Computed variants of a nanobody against an Algoriphagus toxin

The target was a toxin from Algoriphagus, and the sequence shown may be only one domain of it. The binder was a nanobody of 112 residues. Structures and outcomes alike were computed, not measured: each reported effect rests on an interface score from a structure prediction model. Whether any of these designs binds in reality is unknown.

Target sequence: MASYRLSVKAEEDLTEIYTYGILQFGYSQAGRYTAGLEETLLNLAQFLYLGKESNFLYRGLREFIYKSHLIFYLIEEEGILIVRILHQSRDYKNFI

Starting nanobody: EVQLVESGGGLVQAGGSLRLSCVASGITFFGPKLAWYRQPPGNERDWVATIIFGLTTYADSVKGRFTVSRDNAKNTLYLQMNSLEPEDTATYYCWDEVNDIWGQGTLVTVSS

Folding the sequences together gives this model.
Amino acid sequence: MASYRLSVKAEEDLTEIYTYGILQFGYSQAGRYTAGLEETLLNLAQFLYLGKESNFLYRGLREFIYKSHLIFYLIEEEGILIVRILHQSRDYKNFI
Amino acid sequence: EVQLVESGGGLVQAGGSLRLSCVASGITFFGPKLAWYRQPPGNERDWVATIIFGLTTYADSVKGRFTVSRDNAKNTLYLQMNSLEPEDTATYYCWDEVNDIWGQGTLVTVSS
């Protein structure tokens, strides 16, 4: 079964997304946002090429838009590695 | 103000099973990263298992015997404990790591 794993920085990104969501929109909306994010990661693990190529940033890197965030990932032998999950407004070259 | 309440602890004989539950009170969702810890009598809290979304990891001492899972619809985190040993005797705590909220614990006693 195809799966995904999170980099250490991606785990930290997830924490920041949820915490910011609580502060701005409350627990319920933050929870729904991160639940949809989880579903998106599962879909990317199943359909590896859904994200577009971002080789300019890093060889083999792919990116996929989920609402206000970009999911950056690499395809591995048995799934995907989620490298970062960054808000669309950020300058990605400083964080990849 | 997410509050976590553990339940399901009790006295069980070695080799037995228990299922612990941790419920978030109110209308709040759990955070994406949850864990179980345990505190044996007279000792520090030890990590037992972590779940991030659906991705699970376990302490070596419980691997293959314990299973962590979550039911987001019920706002409930579970710990299925099988093949219990006297060394599993502890107060078990759930932790929402992102919100930094601990439950008050549920006591598990495994008798020989």
């Amino acid at each position: 079964m195809a799966s995904y794993r999170l980099s250490v920085k991606a785990e930290e990104d997830l924490t920041e997304i949820y915490t910011y969501g609580i502060l701005q929109f409350g627990y319920s909306q933050a929870g729904r946002y991160t639940a949809g994010l989880e579903e998106t990661l599962l879909n990317l693990a199943q359909f590896l090429y859904l994200g577009k190529e971002s080789n300019f940033l890093y060889r083999g890197l792919r990116e996929f838009i989920y609402k206000s965030h970009l999911i950056f990932y690499l395809i591995e032998e048995e799934g995907i590695l989620i490298v970062r999950i960054l808000h669309q407004s950020r300058d990605y070259k400083n964080f990849i | 103000e997410v509050q976590l309440v553990e339940s399901g602890g009790g006295l069980v004989q070695a080799g037995g099973s228990l299922r612990l539950s941790c419920v978030a009170s109110g209308i709040t969702f759990f955070g994406p990263k949850l864990a179980w810890y345990r505190q044996p009598p007279g000792n520090e809290r030890d990590w037992v298992a972590t779940i991030i979304f659906g991705l699970t990891t376990y302490a070596d001492s419980v691997k293959g015997r314990f299973t962590v899972s979550r039911d987001n619809a019920k706002n409930t985190l579970y710990l299925q404990m099988n093949s219990l040993e006297p060394e599993d005797t502890a107060t078990y705590y759930c932790w929402d790591e992102v919100n930094d909220i601990w439950g008050q614990g549920t006591l598990v006693t495994v008798s020989s």

Residues are numbered sequentially along each chain as shown, not by an antibody scheme. In the starting model the nanobody lay against a mostly helical face of the target, with a strand at one edge. From CDR1, binder F29 sat against target G31 and R32, and binder P32 against target L14 and Y18. CDR2 supplied the broadest contact, F53, which lay among target L14, T34, E38 and L41. Around it, binder I52 touched target E11, the backbone of binder G54 hydrogen-bonded to target E38, and binder L55 covered target Y4 and L6. In CDR3, binder V98 met target T15 and Y18, while the framework residue V2 rested on target Y27. Each variant below was built on the best design so far and compared with it.

The first variant combined F29S/T57S/V98F. In the starting design, binder F29 (CDR1) covered target G31 and R32, V98 (CDR3) lay against target T15 and Y18, and T57 (CDR2) had no steady contact with the target. The F29S/T57S/V98F variant was predicted to bind the target less tightly than the starting design, which was kept. The model did not place the variant with confidence, so no new contacts can be read. A likely contributor was the loss of the aromatic ring at position 29, since serine is small and polar, but the three mutations were not separated.

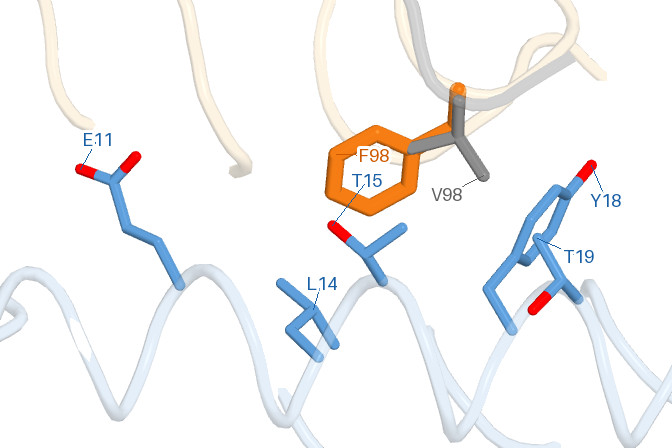
Close-up of V98F, with the old side chain in gray, the new one in orange and target residues, including T15 and Y18, in blue. The close-ups each come from a single predicted structure, whose polar contacts are dashed; only those that persist from model to model count as bonds in the text.

The next variant, I52V/F53R, changed two neighbors in CDR2. Binder I52 touched target E11, and binder F53 filled the space among target L14, T34, E38 and L41. Per the model, binding after I52V/F53R moved sharply downward relative to the best design so far, and the mutations were dropped. No reliable placement was obtained. Arginine could in principle have paired with target E38, but it probably suited the greasy L14 and L41 poorly. The milder I52V change was not tested apart from it.

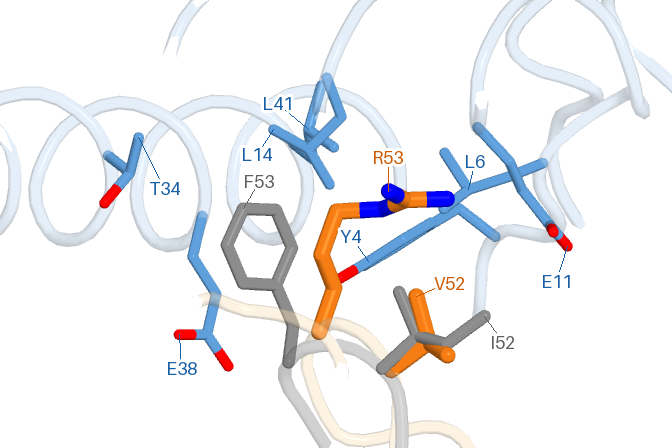
Close-up of I52V/F53R laid onto the earlier design's pose, with target E11, L14, E38 and L41 among the residues drawn.

P32F was a single mutation in CDR1, at a proline that touched target L14 and Y18. As a result of P32F, predicted affinity increased, and the mutation was carried forward. Binder F32 kept both contacts and added target T15. The backbone of the neighboring binder F30 gained a hydrogen bond to target Y18, while binder V98 gave up its contact with target T15. The larger, aromatic side chain probably covered more of the nonpolar surface around L14 and Y18.

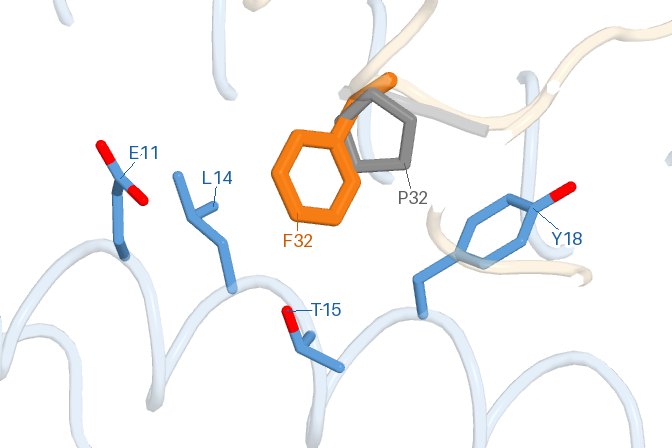
Close-up of P32F, with target E11, L14, T15 and Y18 drawn.

G31Y/F53V/N99T then touched all three loops. The backbone of binder G31 (CDR1) hydrogen-bonded to target Y18, F53 (CDR2) held its four-residue contact, and N99 (CDR3) hydrogen-bonded to target Y18. Following G31Y/F53V/N99T, the modelled complex was much less stable, and F32 remained the only mutation carried. Binder Y31 now lay against target T34 and A35, T99 reached target Y27, and binder R70 formed a salt bridge with target E38. Binder V53, however, kept only target E38. Valine is much smaller than phenylalanine, which may explain the lost contacts at that position; the share of each mutation in the outcome is unknown.

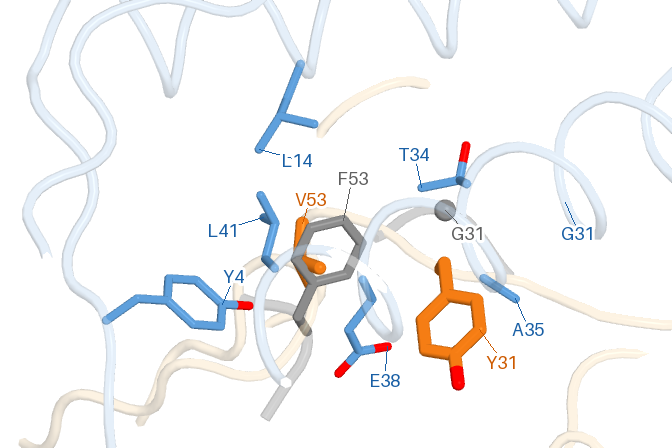
Close-up of G31Y/F53V, with target L14, T34, A35, E38 and L41 among the residues drawn.

F29H/K33Y replaced two CDR1 residues: F29, which lay on target G31 and R32, and K33, which formed a salt bridge with target E11. In the model, F29H/K33Y rendered the binder far less sticky toward the target, and neither mutation was kept. The variant had no trustworthy pose. Tyrosine cannot supply the positive charge that had faced target E11, a plausible part of the loss, though the histidine at position 29 may also have contributed.

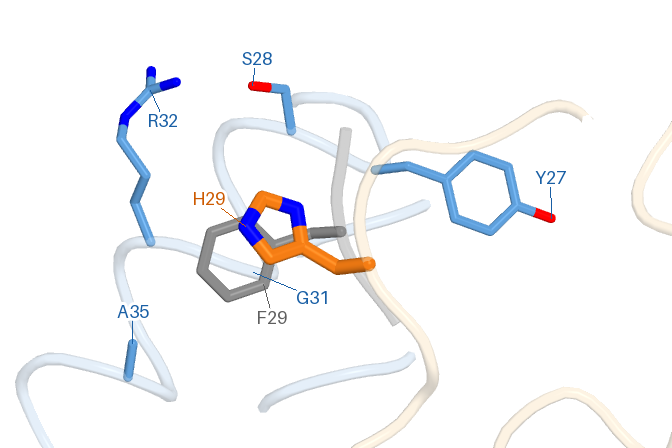
Close-up of F29H, with target Y27, S28, G31, R32 and A35 drawn.

G31S was tried alone. In the best design so far, the CDR1 glycine offered target Y18 a backbone hydrogen bond. The G31S variant was predicted to bind the target about as well as the best design so far, so glycine stayed. Binder S31 touched target Y18 through its side chain, binder N99 also lay against Y18, and the backbone hydrogen bond to Y18 now came from binder F29 instead of F30. Against this, binder I27 lost target Y27 and binder I52 lost target E11. Gains and losses may simply have offset one another.

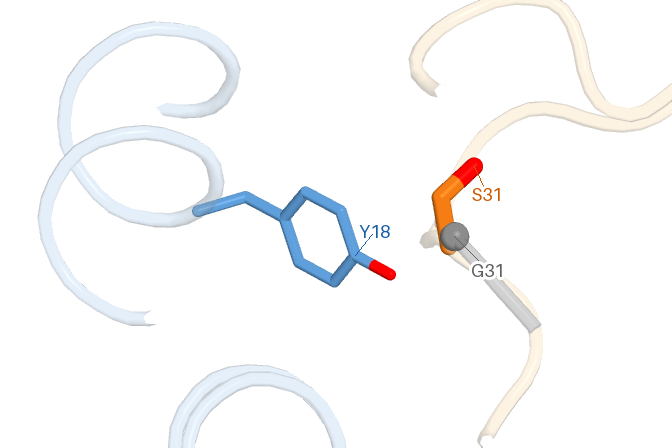
Close-up of G31S, with target Y18 drawn.

I52W/F53R returned to CDR2, where binder I52 touched target E11 and F53 sat among target L14, T34, E38 and L41. Per the model, binding after I52W/F53R moved strongly downward relative to the best design so far, which was retained. The prediction gave no dependable contacts. Again a charged arginine stood where an aromatic ring had met L14 and L41, a likely problem, although the bulky tryptophan beside it cannot be excluded as a cause.

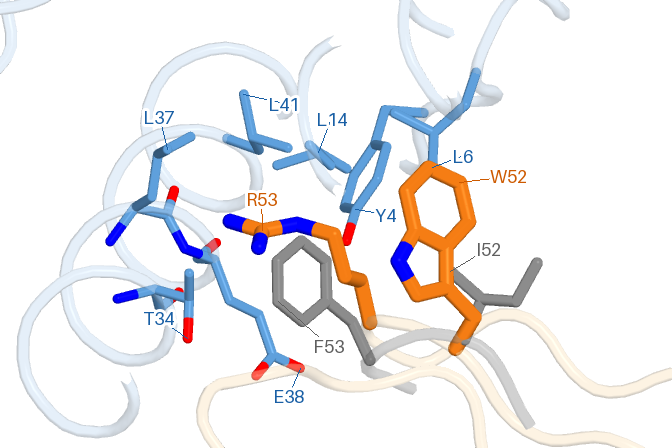
Close-up of I52W/F53R laid onto the earlier design's pose, with target L14, T34, E38 and L41 among the residues drawn.

I52K/F53K placed two lysines at the same CDR2 positions, opposite target E11 and the L14, T34, E38 and L41 group. As a result of I52K/F53K, predicted affinity decreased greatly, and both original residues were kept. No pose could be relied on. Two acidic target residues, E11 and E38, lie nearby, yet the added positive charge did not compensate. The probable reason is the loss of nonpolar contact at position 53.

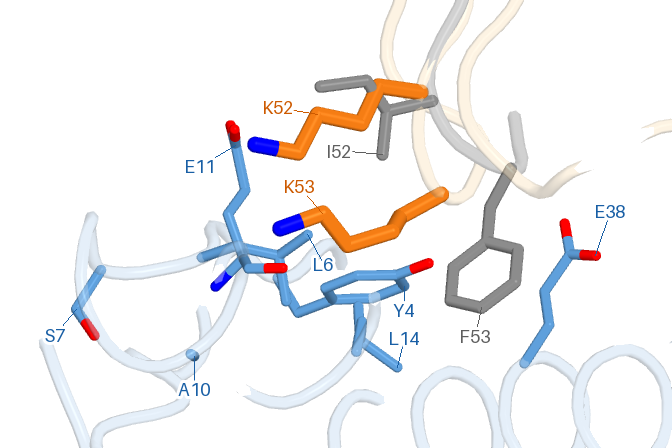
Close-up of I52K/F53K laid onto the earlier design's pose, with target E11, L14 and E38 among the residues drawn.

T28Q/N99I paired a CDR1 mutation with one in CDR3. Binder T28 hydrogen-bonded to target S28, and binder N99 to target Y18. Following T28Q/N99I, the complex with the target was predicted to be more stable, and both mutations were carried forward. Binder Q28 hydrogen-bonded to target S28 and also to target R32, while I99 lay against target Y27. Two hydrogen bonds to target Y18 were lost, from N99 and from the backbone of F30. The longer polar side chain at 28 and the nonpolar one at 99 both plausibly helped, but their effects were not separated.

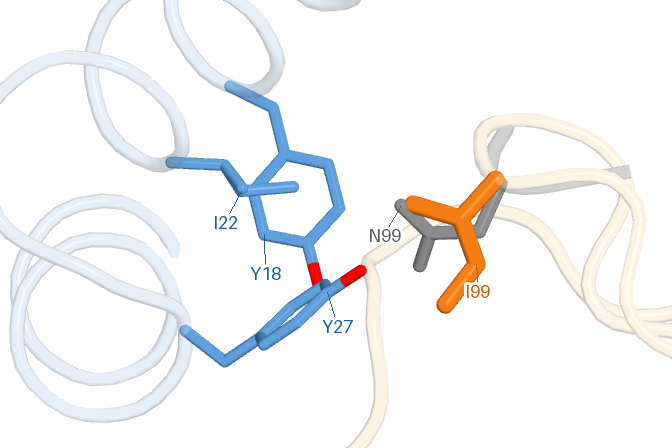
Close-up of N99I, with target Y18, I22 and Y27 drawn.

Q28T/F29S/K33G changed three CDR1 residues. Binder Q28 hydrogen-bonded to target S28 and R32, F29 covered target G31 and R32, and K33 held its salt bridge to target E11. In the model, Q28T/F29S/K33G rendered the binder much less sticky toward the target, and none of the three was kept. The pose was too uncertain to read. The variant removed an aromatic side chain and a positive charge together, either of which could plausibly matter.

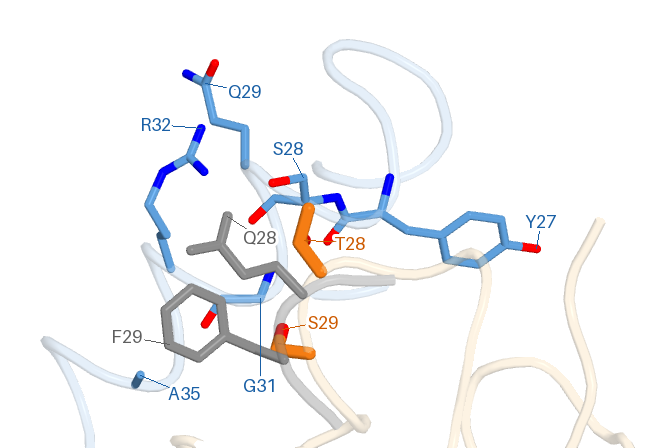
Close-up of Q28T/F29S laid onto the earlier design's pose, with target S28, G31 and R32 among the residues drawn.

G31S/I52T/V98L spanned the three loops. Binder G31 made only slight contact with target Y18, I52 lay on target E11, and V98 on target Y18. The G31S/I52T/V98L variant was predicted to bind the target more tightly than the best design so far, and all three mutations were carried forward. Binder S31 and L98 both contacted target Y18, and T52 made light contact with target L6 and E11. Elsewhere, binder F32 gained target T34 and I99 gained Y18. More contact around the aromatic Y18 is a reasonable explanation. G31S had been neutral alone in an earlier background, but I52T and V98L were never isolated.

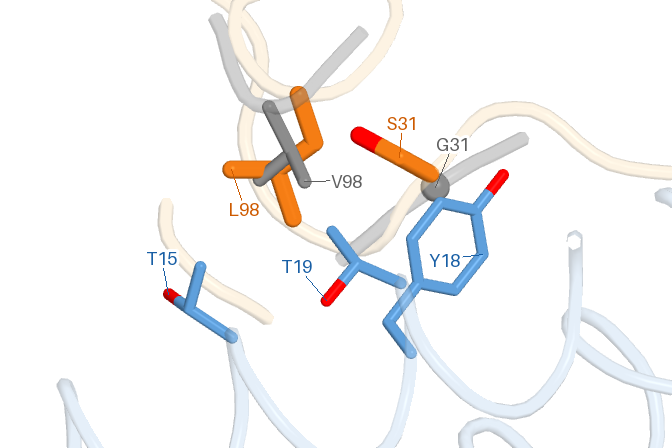
Close-up of G31S/V98L, with target T15, Y18 and T19 drawn.

K33L was a single mutation in CDR1, at the lysine that formed a salt bridge with target E11. Per the model, binding after K33L moved far downward relative to the best design so far, so lysine stayed. The variant was not confidently placed. Leucine is similar in bulk but uncharged and cannot pair with the acidic E11, which is the likeliest reason.

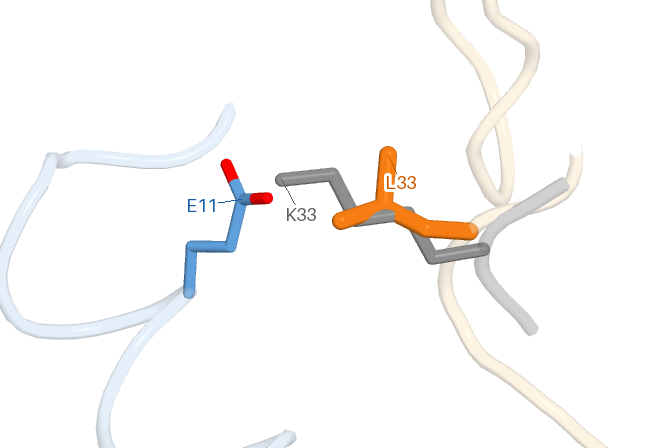
Close-up of K33L laid onto the earlier design's pose, with target E11 drawn.

F29W/F32Y/L55W altered three nonpolar contacts. Binder F29 lay on target G31 and R32, F32 (CDR1) on target L14, T15, Y18 and T34, and L55 (CDR2) on target Y4 and L6. As a result of F29W/F32Y/L55W, predicted affinity fell by a large margin, and the mutations were discarded. No contacts could be assigned with confidence. Two tryptophans added considerable bulk and may not have fitted, but the variant does not show which mutation was responsible.

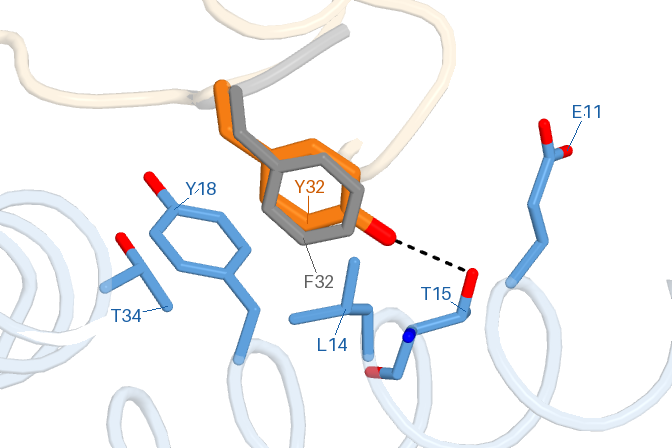
Close-up of F32Y, with target E11, L14, T15, Y18 and T34 drawn.

F53L/L55G/L98T trimmed side chains in CDR2 and CDR3. Binder F53 met target L14, T34, E38 and L41, L55 met target Y4 and L6, and L98 met target Y18. Following F53L/L55G/L98T, the modelled complex was far less stable, and the earlier residues were retained. The prediction did not settle on a pose. All three replacements were smaller, so a loss of nonpolar coverage is likely, without any indication of which one mattered most.

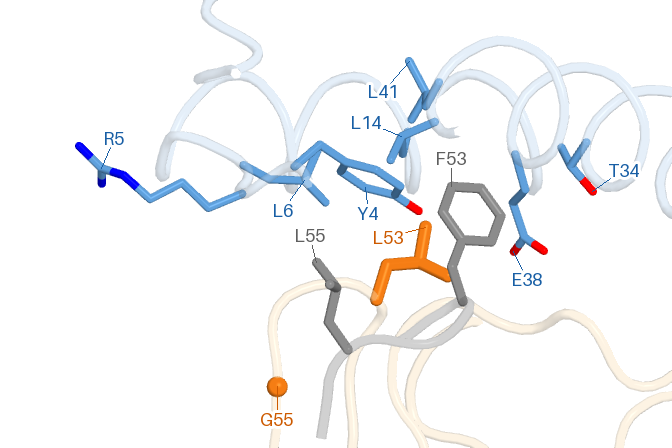
Close-up of F53L/L55G, with target Y4, L6, L14, E38 and L41 among the residues drawn.

F29L/S31Y/L98I changed two CDR1 residues and one in CDR3. Binder F29 covered target G31 and R32, while S31 and L98 each contacted target Y18. In the model, F29L/S31Y/L98I rendered the binder much less sticky toward the target, and it was not adopted. The binder shifted in its pose. L29 and Y31 had no steady contact, although I98 touched target T15 and Y18. Binder F30 moved onto target Y18 and T34, and F32 exchanged T15, Y18 and T34 for E11. Leucine's smaller, non-aromatic side chain may have held position 29 less well, but the cause of the shift is not resolved.

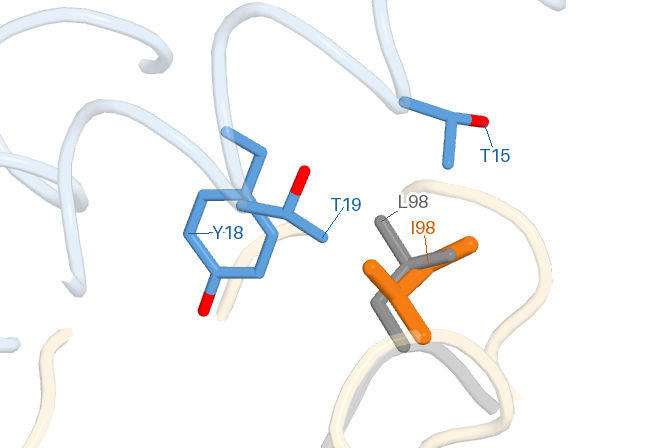
Close-up of L98I, with target T15, Y18 and T19 drawn.

G54P/L55R changed adjacent CDR2 residues. Binder G54 made slight contact with target Y4 and E38, and L55 lay against target Y4 and L6. The G54P/L55R variant was predicted to bind the target far less tightly than the best design so far, which stood unchanged. No usable pose emerged. A charged arginine is a poor match for the nonpolar L6, a likely factor, though the proline may also have disturbed the loop.

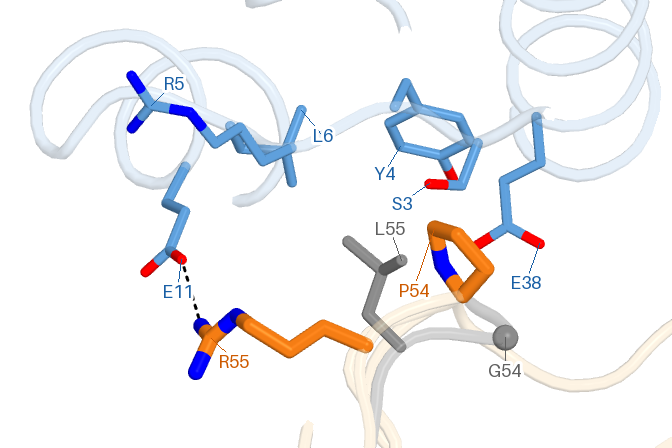
Close-up of G54P/L55R, with target Y4, L6, E11 and E38 among the residues drawn.

The best design overall was therefore the one reached with G31S/I52T/V98L, which differed from the start by T28Q/G31S/P32F/I52T/V98L/N99I. It was predicted to bind far better than the starting nanobody, with moderate confidence in its modelled interface.

Best nanobody: EVQLVESGGGLVQAGGSLRLSCVASGIQFFSFKLAWYRQPPGNERDWVATITFGLTTYADSVKGRFTVSRDNAKNTLYLQMNSLEPEDTATYYCWDELIDIWGQGTLVTVSS

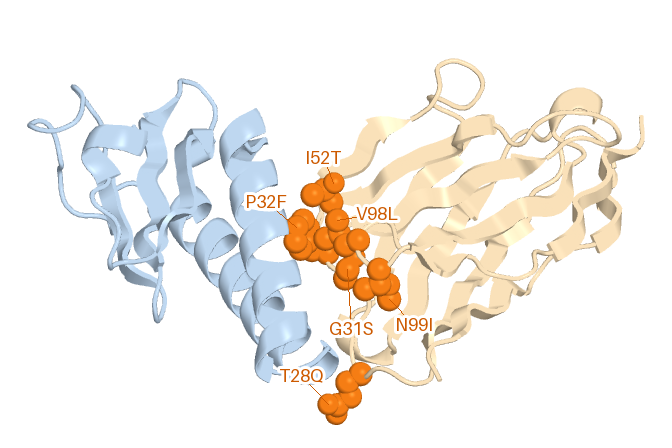
The whole complex of the best design, with the target in pale blue, the binder in pale orange and the side chains that differ from the start as orange spheres.

Taken together, the predictions favor a binder that covers the target's nonpolar and aromatic surface while keeping one well-placed positive charge. The clearest evidence comes from mutations tried alone. At binder position 32, phenylalanine was favored over proline, consistent with its wider contact around target L14 and Y18. At position 33, lysine should be kept to face target E11: leucine alone was predicted to cost a great deal, and the variants with tyrosine or glycine there also did badly.

Other positions carry more doubt because their mutations came in groups. Phenylalanine at 53 appears central. Arginine, lysine, valine and leucine all occurred there in much weaker variants, which argues for a large aromatic side chain and against relying on charge to reach target E38. Phenylalanine at 29 and leucine at 55 are also best retained, as every variant that replaced either was predicted to be worse. Glycine at 54 is the cautious choice, given one poor variant with proline.

Around target Y18 and Y27, the predictions favor leucine at 98 and isoleucine at 99, and glutamine at 28 can hydrogen-bond to target S28 and R32. Serine at 31 was tolerated, whereas tyrosine there appeared only in poor variants. Threonine at 52 was acceptable within an improved group, but its own effect is unknown. The main things to avoid are charge at 53 or 55, loss of the lysine at 33, and trimming several nonpolar contacts at once.